# Fitting a minibinder to ornithine aminotransferase

The target is ornithine aminotransferase from a flowering plant of the Pentapetalae, possibly just one domain of the enzyme. Its site spans a helix and neighbouring strands and loops, which an 82-residue helical minibinder meets with its first and third helices. Every structure and binding outcome here is computed, and none is measured.

Target sequence: MHKLSLDISQFYRSAQLGQELRHHLLKIQQQYPNYIREVQGRGLFNAVELNSKNLCPISAYDICLQLKERVLAKPTHDTIIRLTPPLSISLDELQEASKALSDVLEHDLPKMQKAKPEHVSPTSSNICDRCIE

Starting binder: QNLSEEEKEMALMLKYYLIYVAEARALMKSGKYSYEEIVEIVANRGYEIGKELHANADSEEEVEDYGEDYAELGKQAVEVAQ

At the outset, binder helix 1 lies against the target's Leu4, Ile8 and Phe11, while acidic residues on helix 3 pair with the target's Arg42, Lys74 and Arg82. Each mutant is compared with the parent, the best design so far.

## 1. Replacements in all three helices

Is the L18K, E52D, Q76E, V80L mutant predicted to be a stronger binder than the parent, or a weaker one? A weaker one.

In the parent, Leu18 on helix 1 rests against the target's Leu4 and Ile8. On helix 3, Gln76 hydrogen-bonds to the backbone of target Pro85 and Leu87, and Val80 touches target Gln10 and Leu87. Position 52, on helix 2, has no lasting contact. The mutant cannot be placed reliably, perhaps because lysine brings charge to a greasy patch and glutamate cannot donate glutamine's hydrogen bonds.

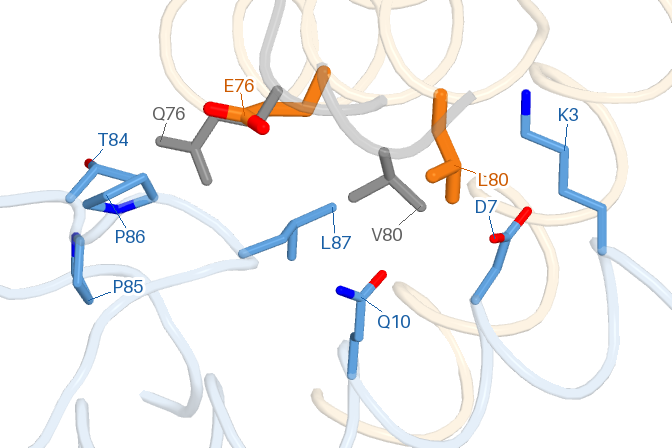
Q76E and V80L near target Gln10, Pro85 and Leu87, with old side chains gray, new ones orange and target residues blue. Throughout, dashed lines are the polar contacts of just the one model drawn; some don't hold up in repeat predictions, and the text doesn't count them.

## 2. A ring on helix 3

What, is the predicted binding consequence of E68Y? Improvement.

Glu68 only grazes the target's Lys74, whereas tyrosine lies against target Thr76 and Arg82. A broad ring probably suits the flat face and long stem of arginine. The binder's Glu72 also gains contact with target Phe45, although its Lys75 now sits near the like-charged target Lys74. This mutant becomes the parent.

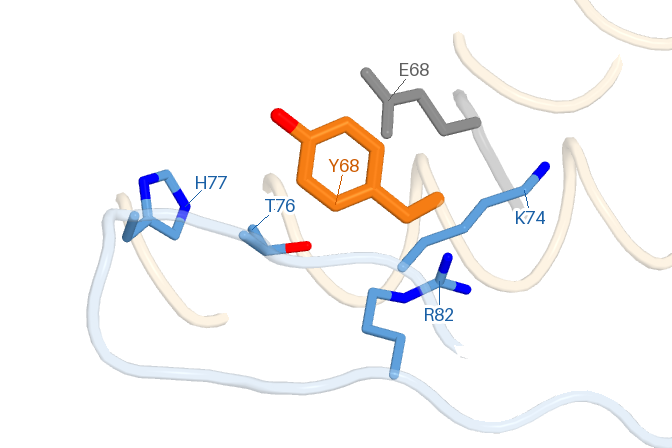
E68Y beside target Lys74, Thr76, His77 and Arg82.

## 3. Positions 21, 62, 72 and 75

Which word fits the predicted binding of V21L, E62D, E72L, K75A: stronger or weaker? Weaker.

No dependable pose emerges. On helix 3, leucine removes Glu72's salt bridge to target Lys74, which may outweigh any relief from deleting the binder's repelling Lys75. Val21 on helix 1 only brushes target Asp7 in the parent, and Glu62 makes no regular contact.

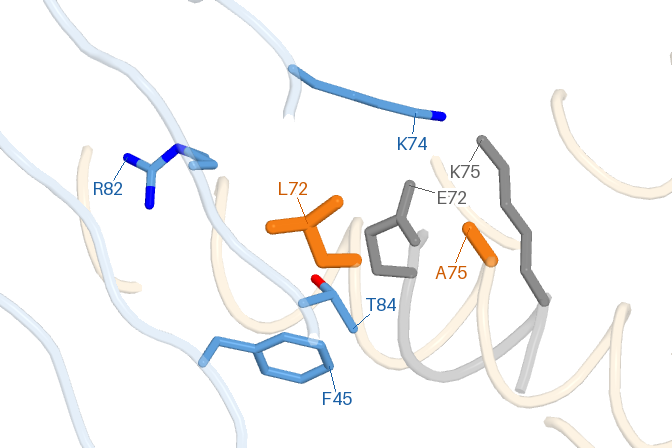
E72L and K75A near target Phe45, Lys74, Arg82 and Thr84.

## 4. Smaller side chains on helix 3

Should we expect Y66F, L73A, E79D to make a stronger binder or a weaker one? A much weaker one.

The parent's Leu73 nestles against target Phe11 and Phe45, and Tyr66 hydrogen-bonds to target Arg42. Glu79 hardly reaches target Leu87. The mutant's position is uncertain, but alanine plausibly leaves a hollow beside the target's rings, and phenylalanine lacks the bonding hydroxyl.

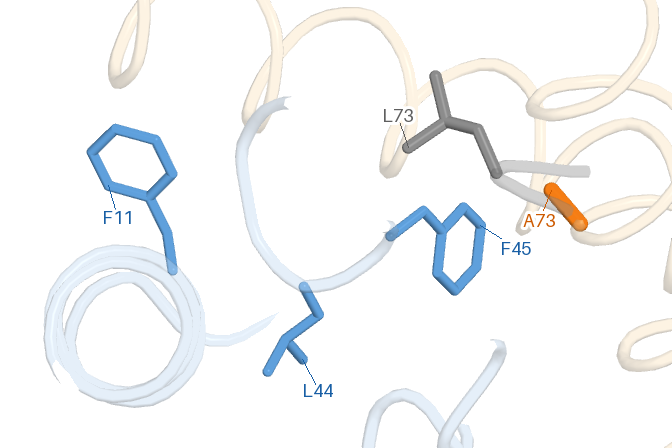
L73A beside target Phe11, Leu44 and Phe45.

## 5. Positions 17, 69 and 73

How would you sum up the predicted effect of Y17W, D69I, L73P on binding? A steep decline.

Tyr17 on helix 1 sits against target Asp7 and Phe11, bonding to the backbone of Asp7, and tryptophan needs more room. On helix 3, isoleucine cannot keep Asp69's salt bridge to target Arg82, and proline at 73 probably distorts the helix. Any of these could explain why the model finds no convincing pose.

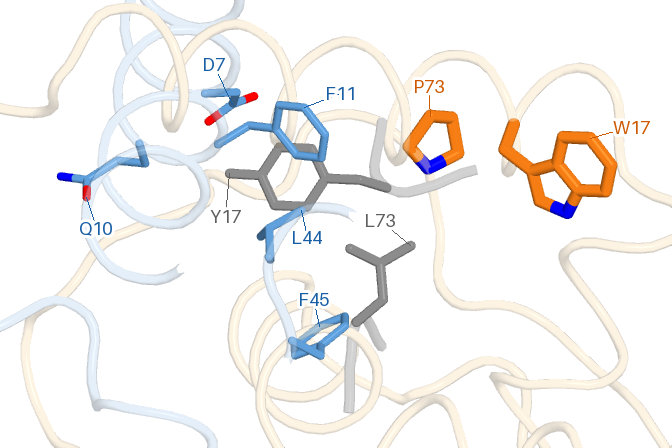
Y17W and L73P, overlaid on the parent's pose, near target Asp7, Phe11 and Phe45.

## 6. One methyl group on helix 2

Is predicted binding stronger or weaker with V42I? Weaker.

Neither valine nor the slightly larger isoleucine makes steady contact with the target, so the contacts do not explain this result.

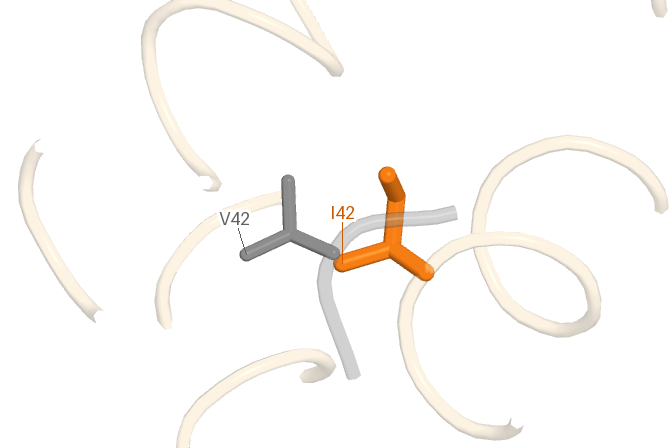
V42I, with no target residue close enough to draw.

## 7. Positions 17, 72, 76 and 80

Does Y17D, E72W, Q76V, V80Y give a stronger predicted binder than the parent, or a weaker one? A far weaker one.

The mutant has no trustworthy placement. Aspartate at 17 removes a ring from target Phe11 and would put negative charge beside target Asp7. On helix 3, tryptophan forfeits the salt bridge to target Lys74, valine shortens the reach toward target Leu87, and tyrosine may crowd target Asp7 and Gln10.

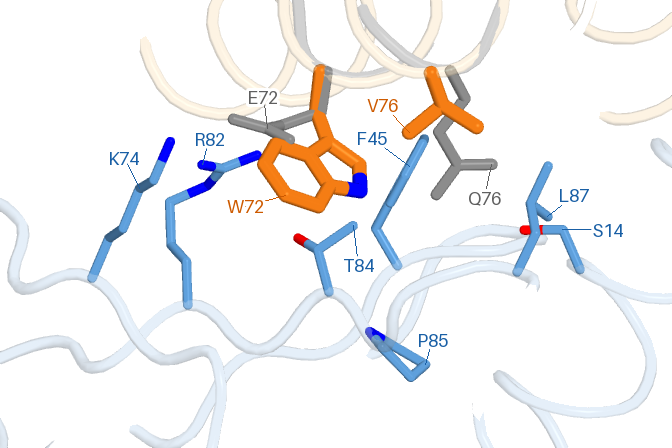
E72W and Q76V, overlaid on the parent's pose, near target Phe45, Lys74 and Leu87.

## 8. Positions 6, 14, 18 and 68

What is the predicted consequence of E6Y, L14E, L18F, Y68W for binding? A large decline.

On helix 1, Glu6 is peripheral, but Leu14 meets target Phe11 and Tyr12, an unwelcoming place for glutamate's charge. Larger rings at 18 and 68 may also fit poorly against target Ile8 and Arg82, respectively. With the mutant's pose unresolved, these remain guesses.

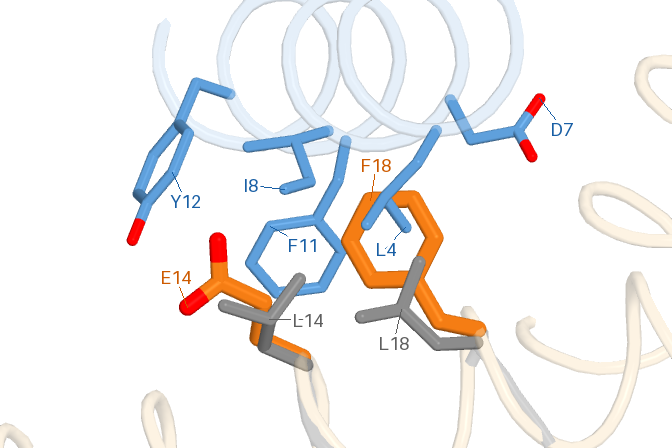
L14E and L18F, overlaid on the parent's pose, near target Leu4, Ile8, Phe11 and Tyr12.

## 9. Positions 6, 72 and 76

Stronger or weaker: what is the binding prediction for E6S, E72D, Q76M? Much stronger.

On helix 3, Gln76 touches only target Leu87, while the flexible, nonpolar methionine also reaches target Ser14 and Leu44. The shorter Asp72 keeps the salt bridge to target Lys74 and adds one to Arg82. The binder's Glu61 and Asp65 gain hydrogen bonds to target His77, and Asp65 to Thr76 too. Serine at 6 gives up only glancing contacts. Better packing and charge pairing may both contribute, and all three replacements carry forward.

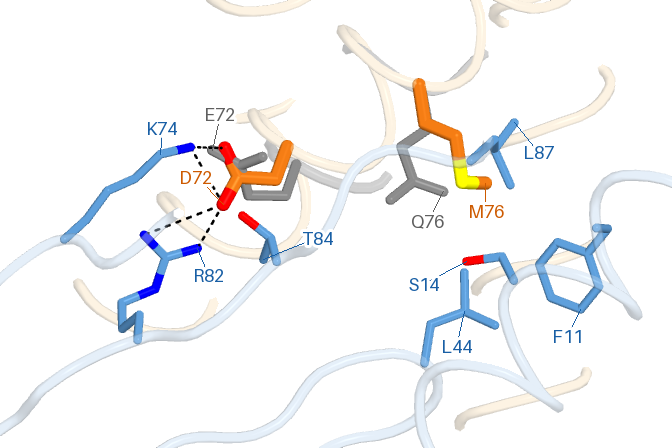
Q76M and E72D among target Ser14, Leu44, Lys74, Arg82 and Leu87.

## 10. Positions 20, 68, 72 and 76

Is Y20K, Y68E, D72E, M76Q modelled as a stronger binder or a weaker one? A much weaker one.

Three of these replacements restore starting residues on helix 3, removing the ring against target Arg82, the short acid bridging Lys74 and Arg82, and the methionine beside Leu44. Those losses could explain the lack of a reliable pose, though Y20K on helix 1, away from the target, may matter too.

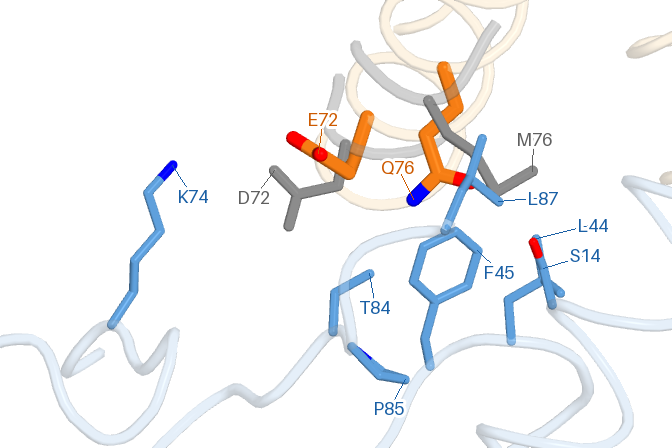
M76Q and D72E near target Ser14, Leu44, Lys74 and Leu87.

## 11. Positions 17, 66 and 79

What change in binding is predicted for Y17F, Y66E, E79H? None, or nearly none.

Phe17 keeps the packing on target Asp7 and Phe11 without the hydrogen bond, suggesting that the ring matters more than the hydroxyl. Glu66 trades packing on target Arg42 for a salt bridge, which the binder's Glu9 also gains. His79, like glutamate, only skims target Leu87. Meanwhile the binder's Met10 and Met13 lose contact with target Leu44, so gains and losses may cancel. The parent stays.

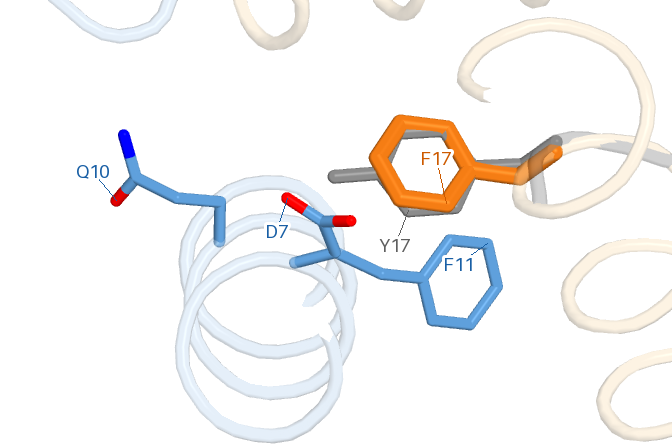
Y17F beside target Asp7, Gln10 and Phe11.

## 12. Positions 14, 68 and 79

Would you call the predicted binding of L14M, Y68I, E79R stronger or weaker? Far weaker.

The model cannot settle on a pose. Isoleucine lacks the flat surface that Tyr68 lays against target Thr76 and Arg82, a plausible cause. However, methionine also reshapes helix 1's contact with target Phe11, and arginine reverses a charge at the rim near target Leu87.

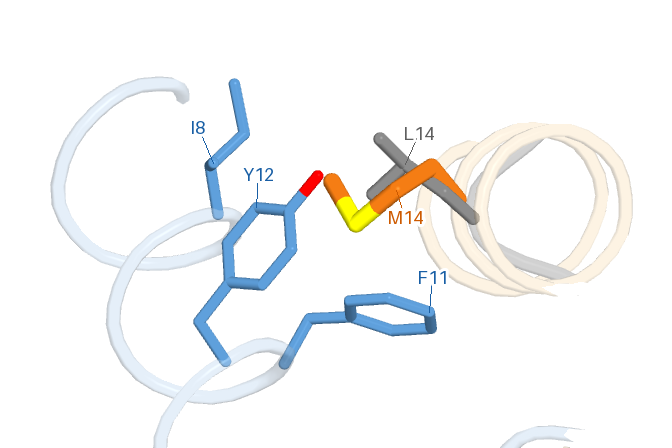
L14M, overlaid on the parent's pose, near target Ile8, Phe11 and Tyr12.

## 13. Positions 20, 42, 62 and 79

Which is Y20F, V42I, E62A, E79Y predicted to be, a stronger binder or a weaker one? A stronger one.

Near the end of helix 3, tyrosine settles against target Leu87, which glutamate scarcely reaches, and a ring should suit that nonpolar surface. The binder's Asp72 gains a hydrogen bond to target Thr84. The other three positions stay off the interface. Tyr79 is a tempting explanation, especially as V42I alone fared worse, but it is not isolated. All four replacements enter the parent.

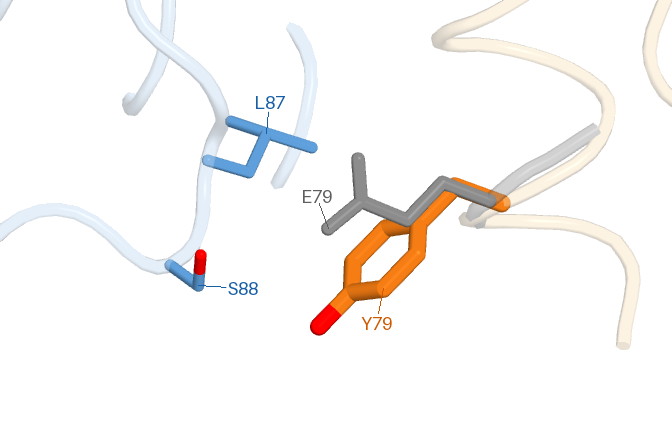
E79Y beside target Leu87 and Ser88.

## 14. Positions 13, 18, 64 and 76

What does M13P, L18P, E64N, M76Y do to predicted binding? It brings a sharp decline.

The binder adopts a different pose, probably because two prolines disrupt helix 1. Position 13 loses target Phe11, Gly43 and Leu44, keeping only Phe45, and position 18 leaves target Leu4 and Ile8. On helix 3, Asn64 loses target His77, while Tyr76 keeps target Leu87 but exchanges Ser14 for Ala15 and Gly43.

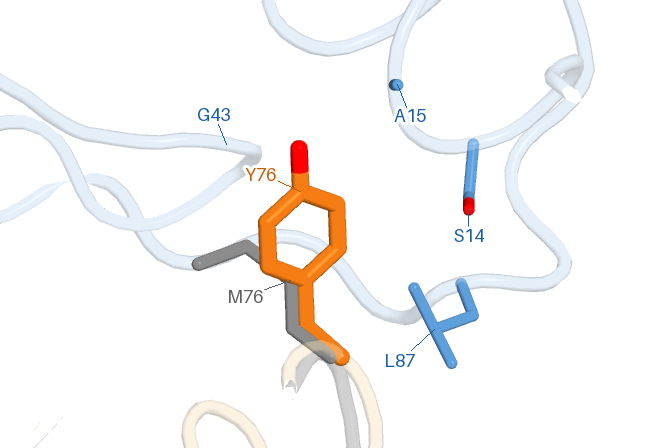
M76Y near target Ser14, Ala15, Gly43 and Leu87, with the parent laid onto the new pose.

## 15. Positions 9, 13, 61 and 73

Is binding expected to be stronger or weaker with E9K, M13L, E61Q, L73I? Much weaker.

On helix 1, Lys9 loses target Gly43, and Leu13 keeps target Phe11 and Phe45 but misses Gly43 and Leu44. Branched leucine may lack methionine's reach into this loop. On helix 3, Gln61 and Ile73 still meet target His77 and Phe45, respectively, yet the binder's Asp65 loses its bond to target Thr76 and Asp72 its bridge to target Lys74.

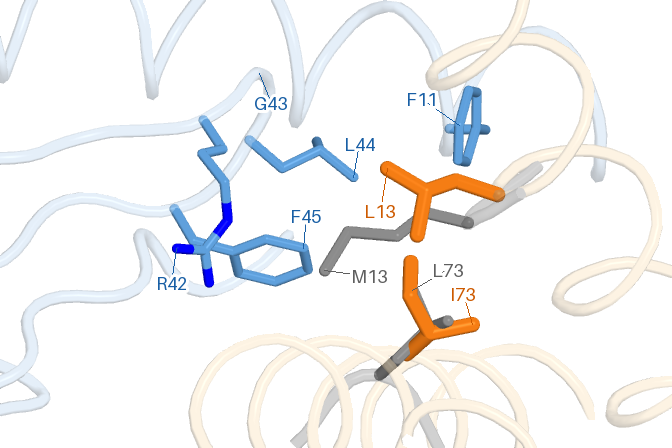
M13L and L73I near target Phe11, Gly43, Leu44 and Phe45.

## 16. An alanine on helix 3

Does D65A make a stronger predicted binder or a weaker one? A weaker one.

Asp65 hydrogen-bonds to target Thr76 and His77, which alanine's methyl group cannot do. Backbone-mediated bonds from the binder's Glu61 to target His77 and from Tyr68 to target Arg82 also vanish, suggesting that the aspartate holds this whole stretch in place.

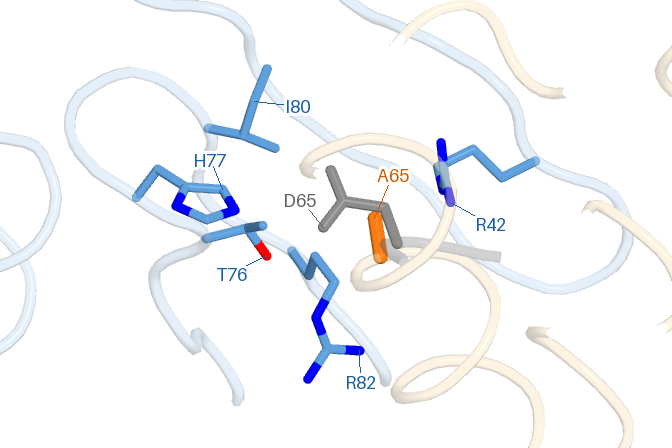
D65A near target Arg42, Thr76, His77 and Arg82.

## 17. A phenylalanine on helix 3

How would you describe the predicted binding consequence of M76F? A large decline.

Phenylalanine keeps methionine's contacts with target Ser14 and Leu87 and adds Gln10, Phe11 and Leu44. But the binder's Asp65 loses its bond to target Thr76, and Asp72 lets go of target Thr84. The rigid ring may nudge helix 3 out of position, so extra local contact comes at a cost elsewhere.

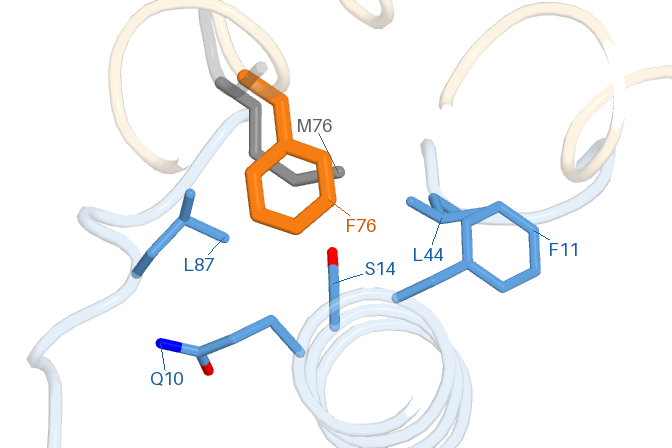
M76F among target Gln10, Phe11, Ser14, Leu44 and Leu87.

## What this target wants

The best design is mutant 13, which carries E6S, Y20F, V42I, E62A, E68Y, E72D, Q76M and E79Y. It has a confidently modelled interface and is predicted to bind far better than the start.

Final binder: QNLSESEKEMALMLKYYLIFVAEARALMKSGKYSYEEIVEIIANRGYEIGKELHANADSEEAVEDYGYDYADLGKMAVYVAQ

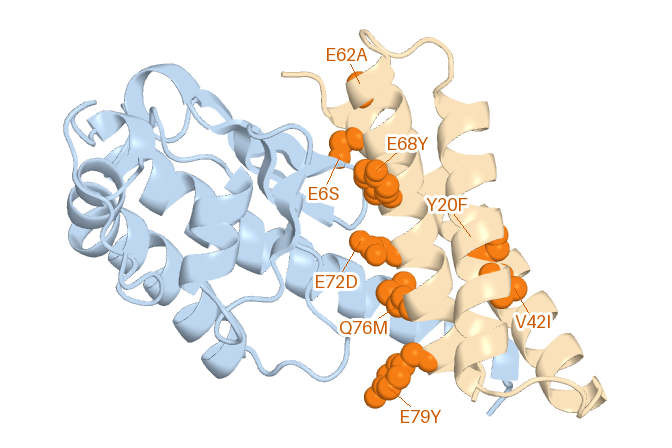
The final complex, with the target pale blue, the binder pale orange and side chains that differ from the start as orange spheres.

On helix 1, the predictions favor nonpolar side chains: methionines at 10 and 13 for target Phe11 and the Gly43–Leu44 loop, leucines at 14 and 18 for the target's helix, and tyrosine or perhaps phenylalanine at 17.

On helix 3, they favor aspartate at 65 for target Thr76 and His77, aspartates at 69 and 72 for target Arg42, Lys74 and Arg82, and tyrosine at 68 against Arg82. Leucine at 73, flexible methionine at 76 and probably tyrosine at 79 supply the nonpolar packing.

They disfavor helical prolines, charges on the greasy face, loss of the paired acids and a rigid ring at 76. The evidence is cleanest at interface positions 65, 68 and 76, where replacements are tested alone.